Scientist: One glutamate stands out at this site on the general stress protein CsbD from Bdellovibrionota. In the starting model, tyrosine rings and an arginine from a nanobody gather around it.

The target is MTKKFENLTAWKPKKLRILRNNLNNRMSSFASKGSDAKDLQKSNMLFGLSEEQCAELLAEVKAILKSQVVRSVSE

The starting nanobody is QLQLVESGGGLVQAGGSLRLSCTASGSTYSMGWFRQGPGKEREFVAYINRDGSRTYYADSVKGRFTISRDNAKNTLYLQMNSLKSEDTAVYYCAAFRMSRGYVDDVWGKGTRVTVSS

Predicted starting complex, target first:
């Protein structure tokens, strides 16, 4: 996993949900196009991640989101 | 089809220890323990990734609970020490499995832990 995703437990829930949504979309692209999934721009948060790396990251994000107590949006 | 079976629950006095096990019927990815106390929402307890290199704990259990896994046996463990009455709950094993186009969570039926004062 790249260093930009090493401390996900420190991420706020909204940021984790955005990452989860981007990962879900990316996984859907892999499923429909396989190795032909569209190349991402370097500015994309998922740039350079393989299908397997995306899947592992998605599992981690989903587990961490289940660990978060419902909070005000100010968090 | 992946199935998860928890065991090791029971009645234990406060300050005691208990070890939970979760046996998977097949390949596993990342896994975790969750719990639901009486009248409460299900909450996260601990998480471990596939090779065991990354673990996370809920603040309420840090220092008292240890998650581990034995991939040769497809088994997840939760060692619970210094148990408190607030640890009373049904404990659930979960696995996070990659499928085509998504990541699934699969859940066991749970094992009951009761901590008495």
């Amino acid at each position: 996993m790249t260093k930009k995703f090493e401390n996900l437990t420190a991420w706020k829930p909204k940021k984790l949900r955005i990452l989860r949504n981007n990962l879900n979309n990316r996984m859907s692209s892999f499923a429909s196009k396989g190795s032909d999934a569209k190349d991402l721009q370097k500015s994309n948060m998922l740039f350079g991640l393989s299908e397997e790396q995306c899947a592992e990251l998605l599992a981690e994000v989903k587990a961490i989101l289940k660990s978060q107590v419902v909070r005000s949006v100010s968090e | 089809q992946l199935q998860l079976v928890e065991s090791g629950g029971g009645l234990v006095q406060a300050g005691g220890s208990l070890r939970l096990s979760c046996t998977a019927s097949g390949s596993t990815y990342s896994m975790g323990w969750f719990r639901q106390g009486p009248g409460k929402e299900r909450e996260f307890v601990a998480y471990i990734n596939r090779d065991g290199s990354r673990t996370y704990y809920a603040d309420s259990v840090k220092g008292r609970f240890t998650i581990s896994r034995d991939n040769a046996k497809n088994t997840l463990y939760l060692q619970m020490n210094s148990l408190k009455s607030e640890d009373t709950a049904v404990y659930y094993c979960a696995a996070f499995r990659m499928s085509r186009g998504y990541v699934d969570d699969v859940w066991g039926k749970g094992t009951r832990v009761t901590v008495s004062s």

Colleague: That is target E60, numbering each chain sequentially rather than by an antibody scheme. It lies on a helix where the small A55, A59 and A63 are flanked by acidic E56 and E60 and basic K62 and K66. Every structure and binding outcome here comes from computation, not measurement. Each round is compared with the parent sequence, the best design so far.

Scientist: Is the nanobody change G101Y beneficial, detrimental or neutral?

Colleague: Detrimental, by prediction. The glycine lies just within reach of target N24, M27, S28 and A31, and with tyrosine the complex cannot be modelled reliably. The loop may lack room for a ring, or need glycine's flexibility.

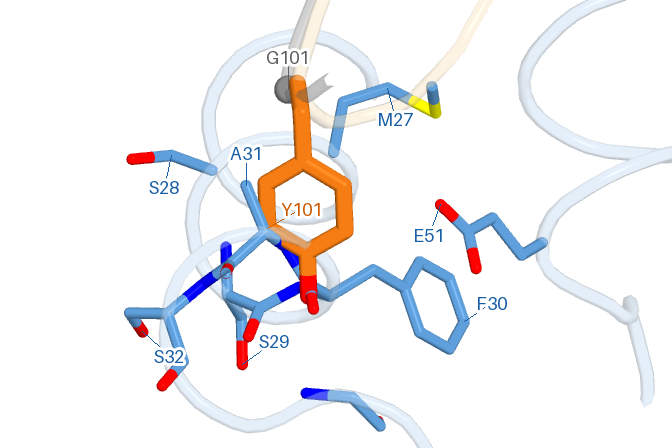
G101Y laid onto the parent's pose near target M27, S28 and A31, with the old residue gray, the new one orange and target residues blue. Each close-up shows one of several predicted models, with close polar atoms joined by dashes; the description keeps to bonds found in a majority of the models.

Scientist: Does V103L weaken the interaction?

Colleague: No, predicted binding is essentially unaffected. Valine rests against target A55, L58, A59 and K62, with a backbone hydrogen bond to K62. The longer leucine retains L58 and A59, which may be enough. Ties leave the parent sequence unchanged.

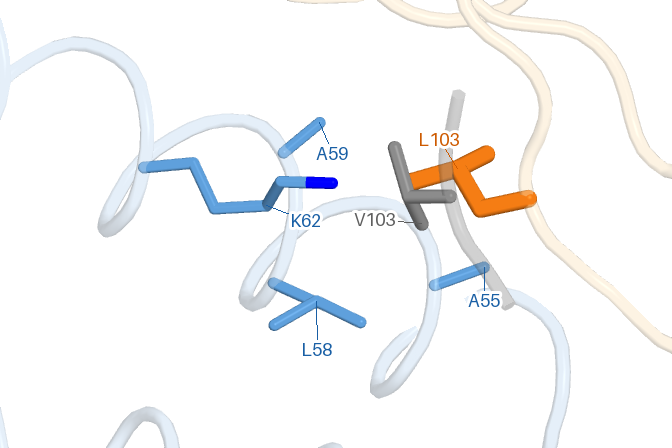
V103L beside target A55, L58, A59 and K62.

Scientist: Is F96Y+M98F an improvement over the parent sequence?

Colleague: No, it is predicted to be on par. Binder position 96 keeps target A59 but loses A63, while 98 keeps A55 and trades M27 for E51 and E52. Binder V103 loses its A59 contact and K62 hydrogen bond, and W107 leaves target K66. The new contacts may offset those losses.

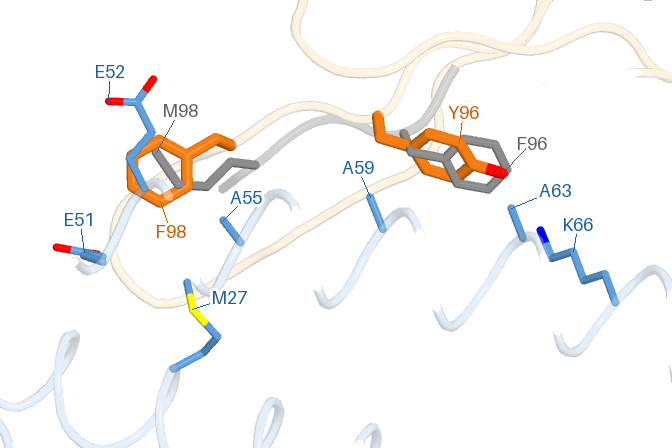
F96Y+M98F with target M27, E51, E52, A55, A59 and A63.

Scientist: Is it fair to say Y47K outperforms the parent sequence?

Colleague: No, it underperforms in the prediction. The tyrosine covers target E60 and A63, whereas the lysine variant has no dependable pose. A positive charge might seem suited to E60, but a ring probably covers the alanine better.

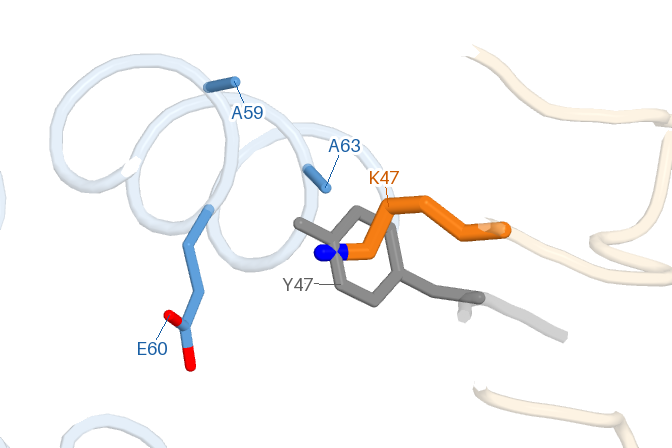
Y47K near target A59, E60 and A63.

Scientist: In which direction does S30N+Y102V push binding?

Colleague: Downward, as modelled. Binder S30 only grazes target A59, as Y102 does target M27. The variant's placement is uncertain, so contacts cannot explain the drop or assign it to either change.

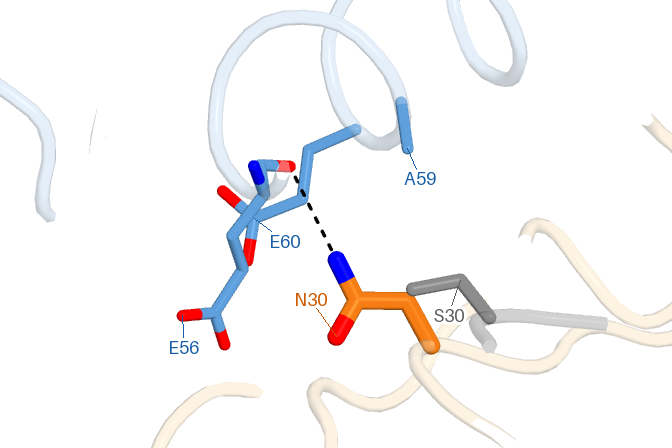
S30N near target E56, A59 and E60.

Scientist: Which label fits S30N+Y102T: beneficial, detrimental or neutral?

Colleague: The prediction is neutral. N30 hydrogen bonds to target E56, and T102 still skims target M27. Binder M98 exchanges M27 for E56, and F96 loses target A59. Only position 102 differs from the previous round, suggesting that alongside N30, polar threonine is better tolerated there than valine.

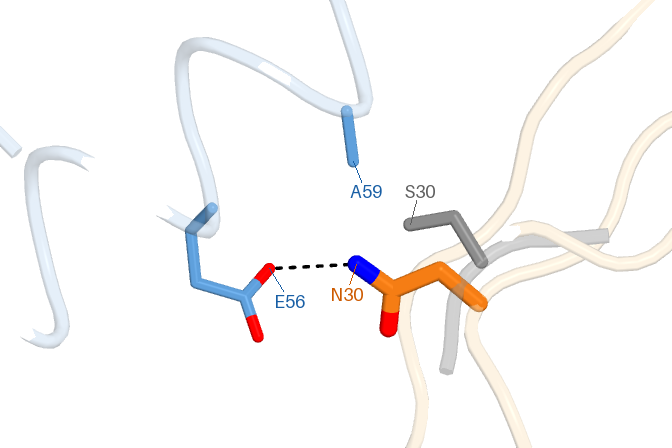
S30N beside target E56 and A59.

Scientist: Does D104E weaken the interaction?

Colleague: No, the computed interaction is much the same. Aspartate hardly reaches target K62, and glutamate, though longer and equally charged, finds no lasting partner.

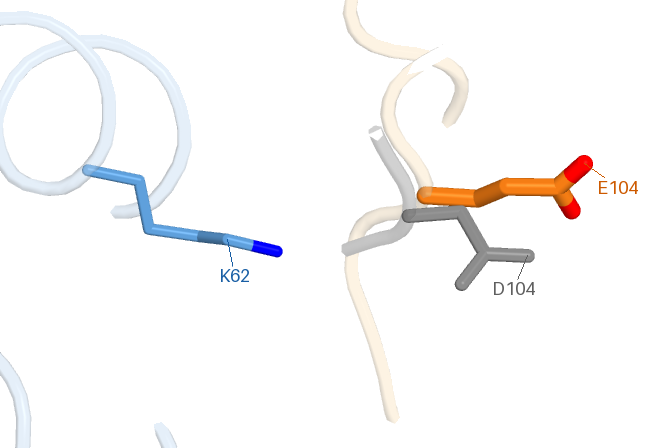
D104E near target K62.

Scientist: Does R54F improve on the parent sequence?

Colleague: No, it is a predicted step backward. Arginine forms a salt bridge with target E60, which phenylalanine cannot do, and no trustworthy pose emerges. This acidic edge probably favors a positive partner.

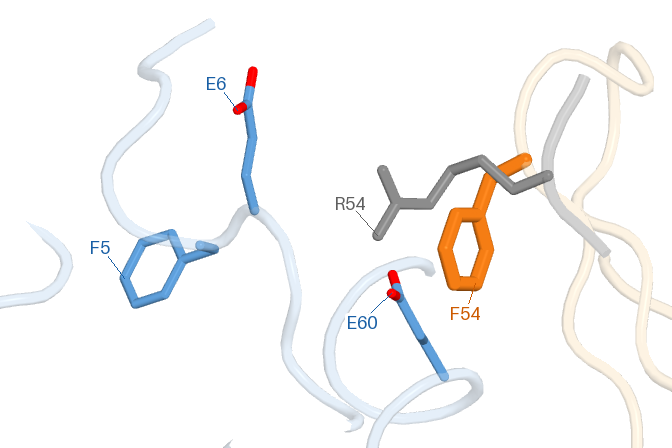
R54F with target F5, E6 and E60.

Scientist: Would you say F96W outperforms the parent sequence?

Colleague: Yes, by a large predicted margin. Phenylalanine covers target A59 and A63, and tryptophan extends that to K62 and K66. The small alanines plausibly leave room for its broad ring, while the lysines' hydrocarbon stems offer more surface. Binder S30 also settles against A59, although Y56 loses its hold on target E60. W96 is carried forward.

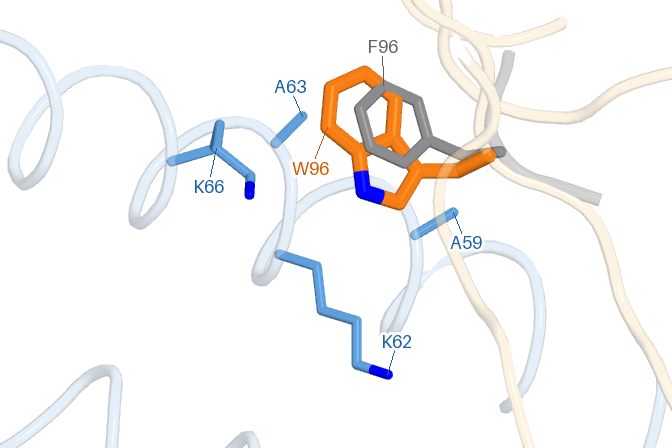
F96W among target A59, K62, A63 and K66.

Scientist: Which way does S30M move binding?

Colleague: Upward, in the prediction. Serine touches target A59 and hydrogen bonds to the E60 backbone. Methionine gives up that bond but stretches across A59, E60 and A63, and its flexible, nonpolar chain likely suits the alanines. Binder Y56 regains its hydrogen bond to E60. M30 joins the parent sequence.

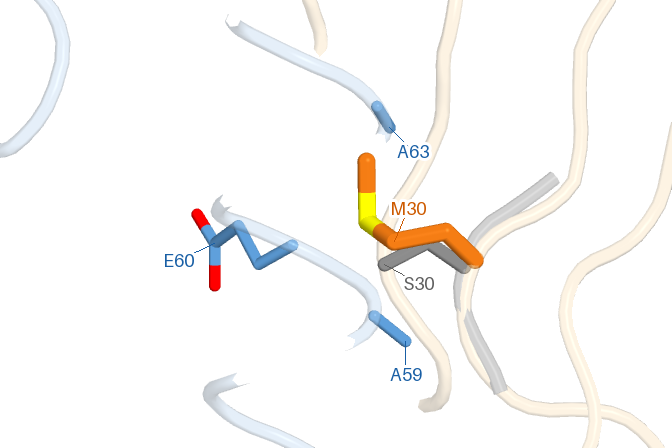
S30M beside target A59, E60 and A63.

Scientist: Is Y47F beneficial, detrimental or neutral?

Colleague: Beneficial, as computed, and it is kept. Both rings lie against target A63 and S67, and removing the hydroxyl sacrifices a hydrogen bond to the A63 backbone. The contacts alone don't explain the gain, but perhaps that bond fails to repay the cost of taking the hydroxyl out of water.

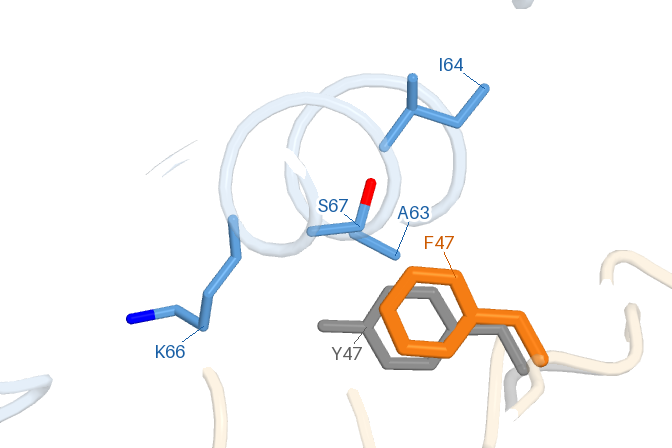
Y47F with target A63, I64, K66 and S67.

Scientist: On this parent sequence, does V103L weaken the interaction?

Colleague: No, predicted binding is again about level. Leucine matches valine's contacts with target A55, L58 and A59 and its backbone hydrogen bond to K62. Nearby, binder M98 loses target A55, and R100 loses target A31. The extra bulk appears to add nothing, and valine stays.

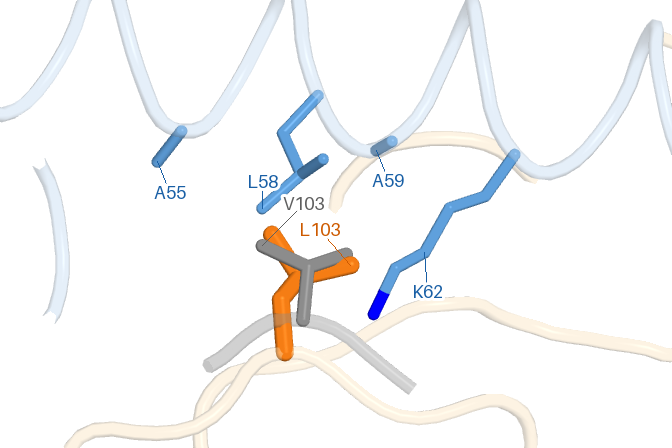
V103L near target A55, L58, A59 and K62.

Scientist: Is Y29L+R54K an improvement?

Colleague: Yes, a predicted improvement, and both changes are kept. Leucine preserves tyrosine's packing against target A55, E56 and A59 but drops its contact and hydrogen bond with E52. Lysine maintains the salt bridge to target E60 and adds a hydrogen bond to the F5 backbone. A more compact fit or the new bond could help; this round cannot separate them.

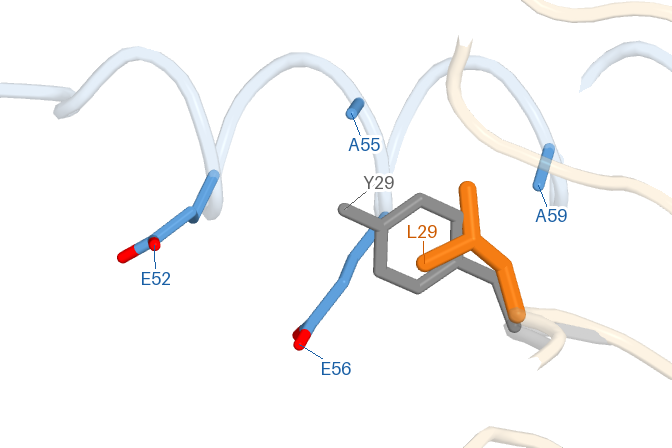
Y29L beside target E52, A55, E56 and A59.

Scientist: Is it accurate to say R50G outperforms the parent sequence?

Colleague: No, modelled performance is on par. Binder R50 forms a salt bridge with target E56 in the starting design but only brushes it in this parent. Glycine makes no stable contact, so the arginine seems dispensable here, though it remains.

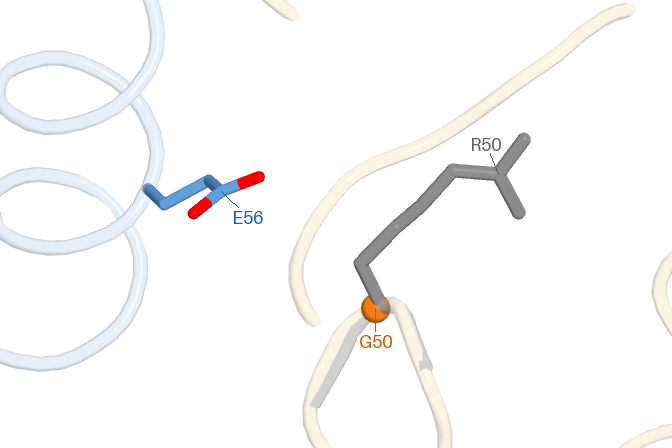
R50G near target E56.

Scientist: Where does Y56H push binding?

Colleague: Nowhere; the prediction stays put. Histidine keeps tyrosine's contact with target T9 but loses the packing and hydrogen bond with E60. Binder K54 now leans against E60, which may compensate.

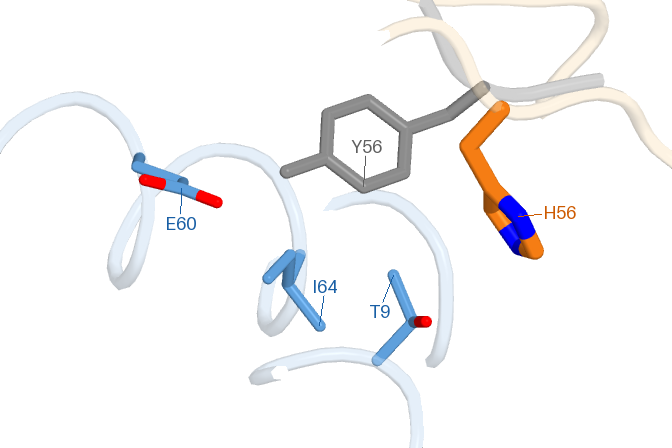
Y56H with target T9, E60 and I64.

Scientist: How would you label L29Y+R50H?

Colleague: Detrimental, according to the prediction. Tyrosine covers target A55, E56 and A59 as leucine does, and recovers its contact and hydrogen bond with E52. Histidine replaces arginine's faint touch on target E56 with packing and a hydrogen bond. These added contacts don't explain the decline.

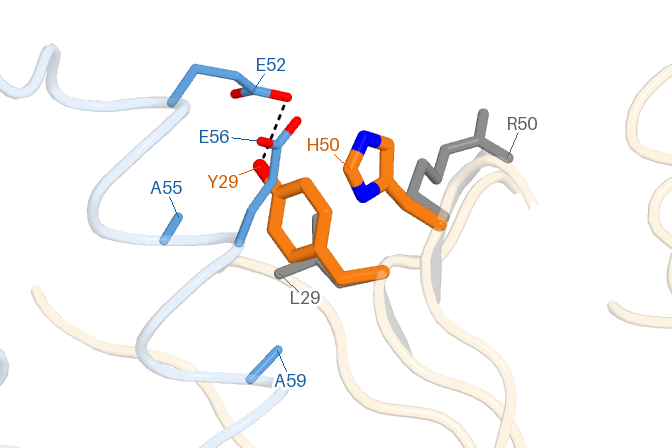
L29Y+R50H beside target E52, A55, E56 and A59.

Scientist: Does R50H alone weaken the interaction?

Colleague: No, it is expected to be essentially unaffected. Histidine makes the same contacts with target E56, to no clear benefit. That points to L29Y as the liability in the previous round, perhaps because leucine fits against the helix more easily than a rigid ring.

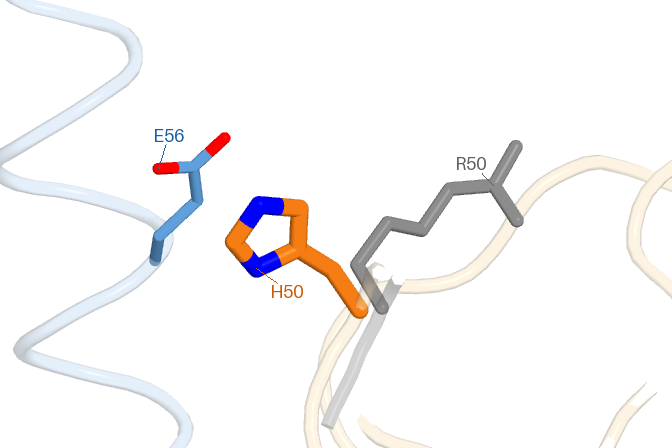
R50H near target E56.

Scientist: Is G101W an improvement over the parent sequence?

Colleague: No, predicted binding takes a step backward. Tryptophan presses on target A31 in place of glycine's glancing contacts, while binder R100 loses both its packing there and its hydrogen bond to the A31 backbone. As with tyrosine, a large ring seems to disturb this loop.

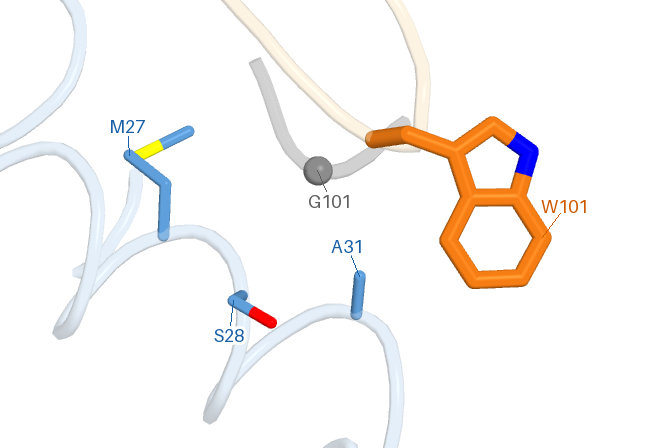
G101W with target M27, S28 and A31.

Scientist: Which design comes out best overall?

Colleague: The one carrying Y29L+S30M+Y47F+R54K+F96W. It is predicted to bind far better than the start, and its interface is modelled with confidence.

Its sequence is QLQLVESGGGLVQAGGSLRLSCTASGSTLMMGWFRQGPGKEREFVAFINRDGSKTYYADSVKGRFTISRDNAKNTLYLQMNSLKSEDTAVYYCAAWRMSRGYVDDVWGKGTRVTVSS

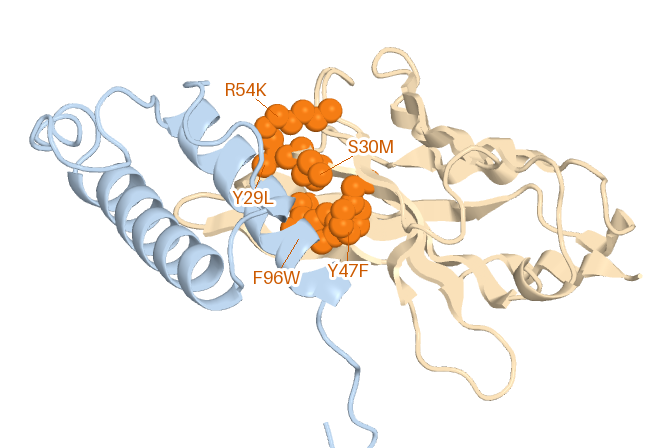
The final complex, with the target pale blue, the binder pale orange and side chains that differ from the start as orange spheres.

Scientist: So what does this target want from a binder?

Colleague: The predictions favor nonpolar cover over target A55, A59 and A63. Tryptophan at binder position 96 brings the largest gain, with further gains from methionine at 30 and phenylalanine at 47. Leucine appears preferable to tyrosine at 29, and either valine or leucine serves at 103. Binder M98 extends the cover toward target M27, while F34, F44 and W107 lie against target K66 or S67.

Around that patch, the models favor complementary charges: a positive side chain at binder 54 for target E60, and binder D105 opposite target K66, although no round tests that pair. Binder positions 50, 56 and 104 tolerate the substitutions tried.

The predictions argue against large rings in place of binder G101, lysine at 47 and phenylalanine at 54. Extra hydrogen bonds to target E52 or E56 bring no predicted gain in these variants, so a close nonpolar fit over the alanines looks like the better priority.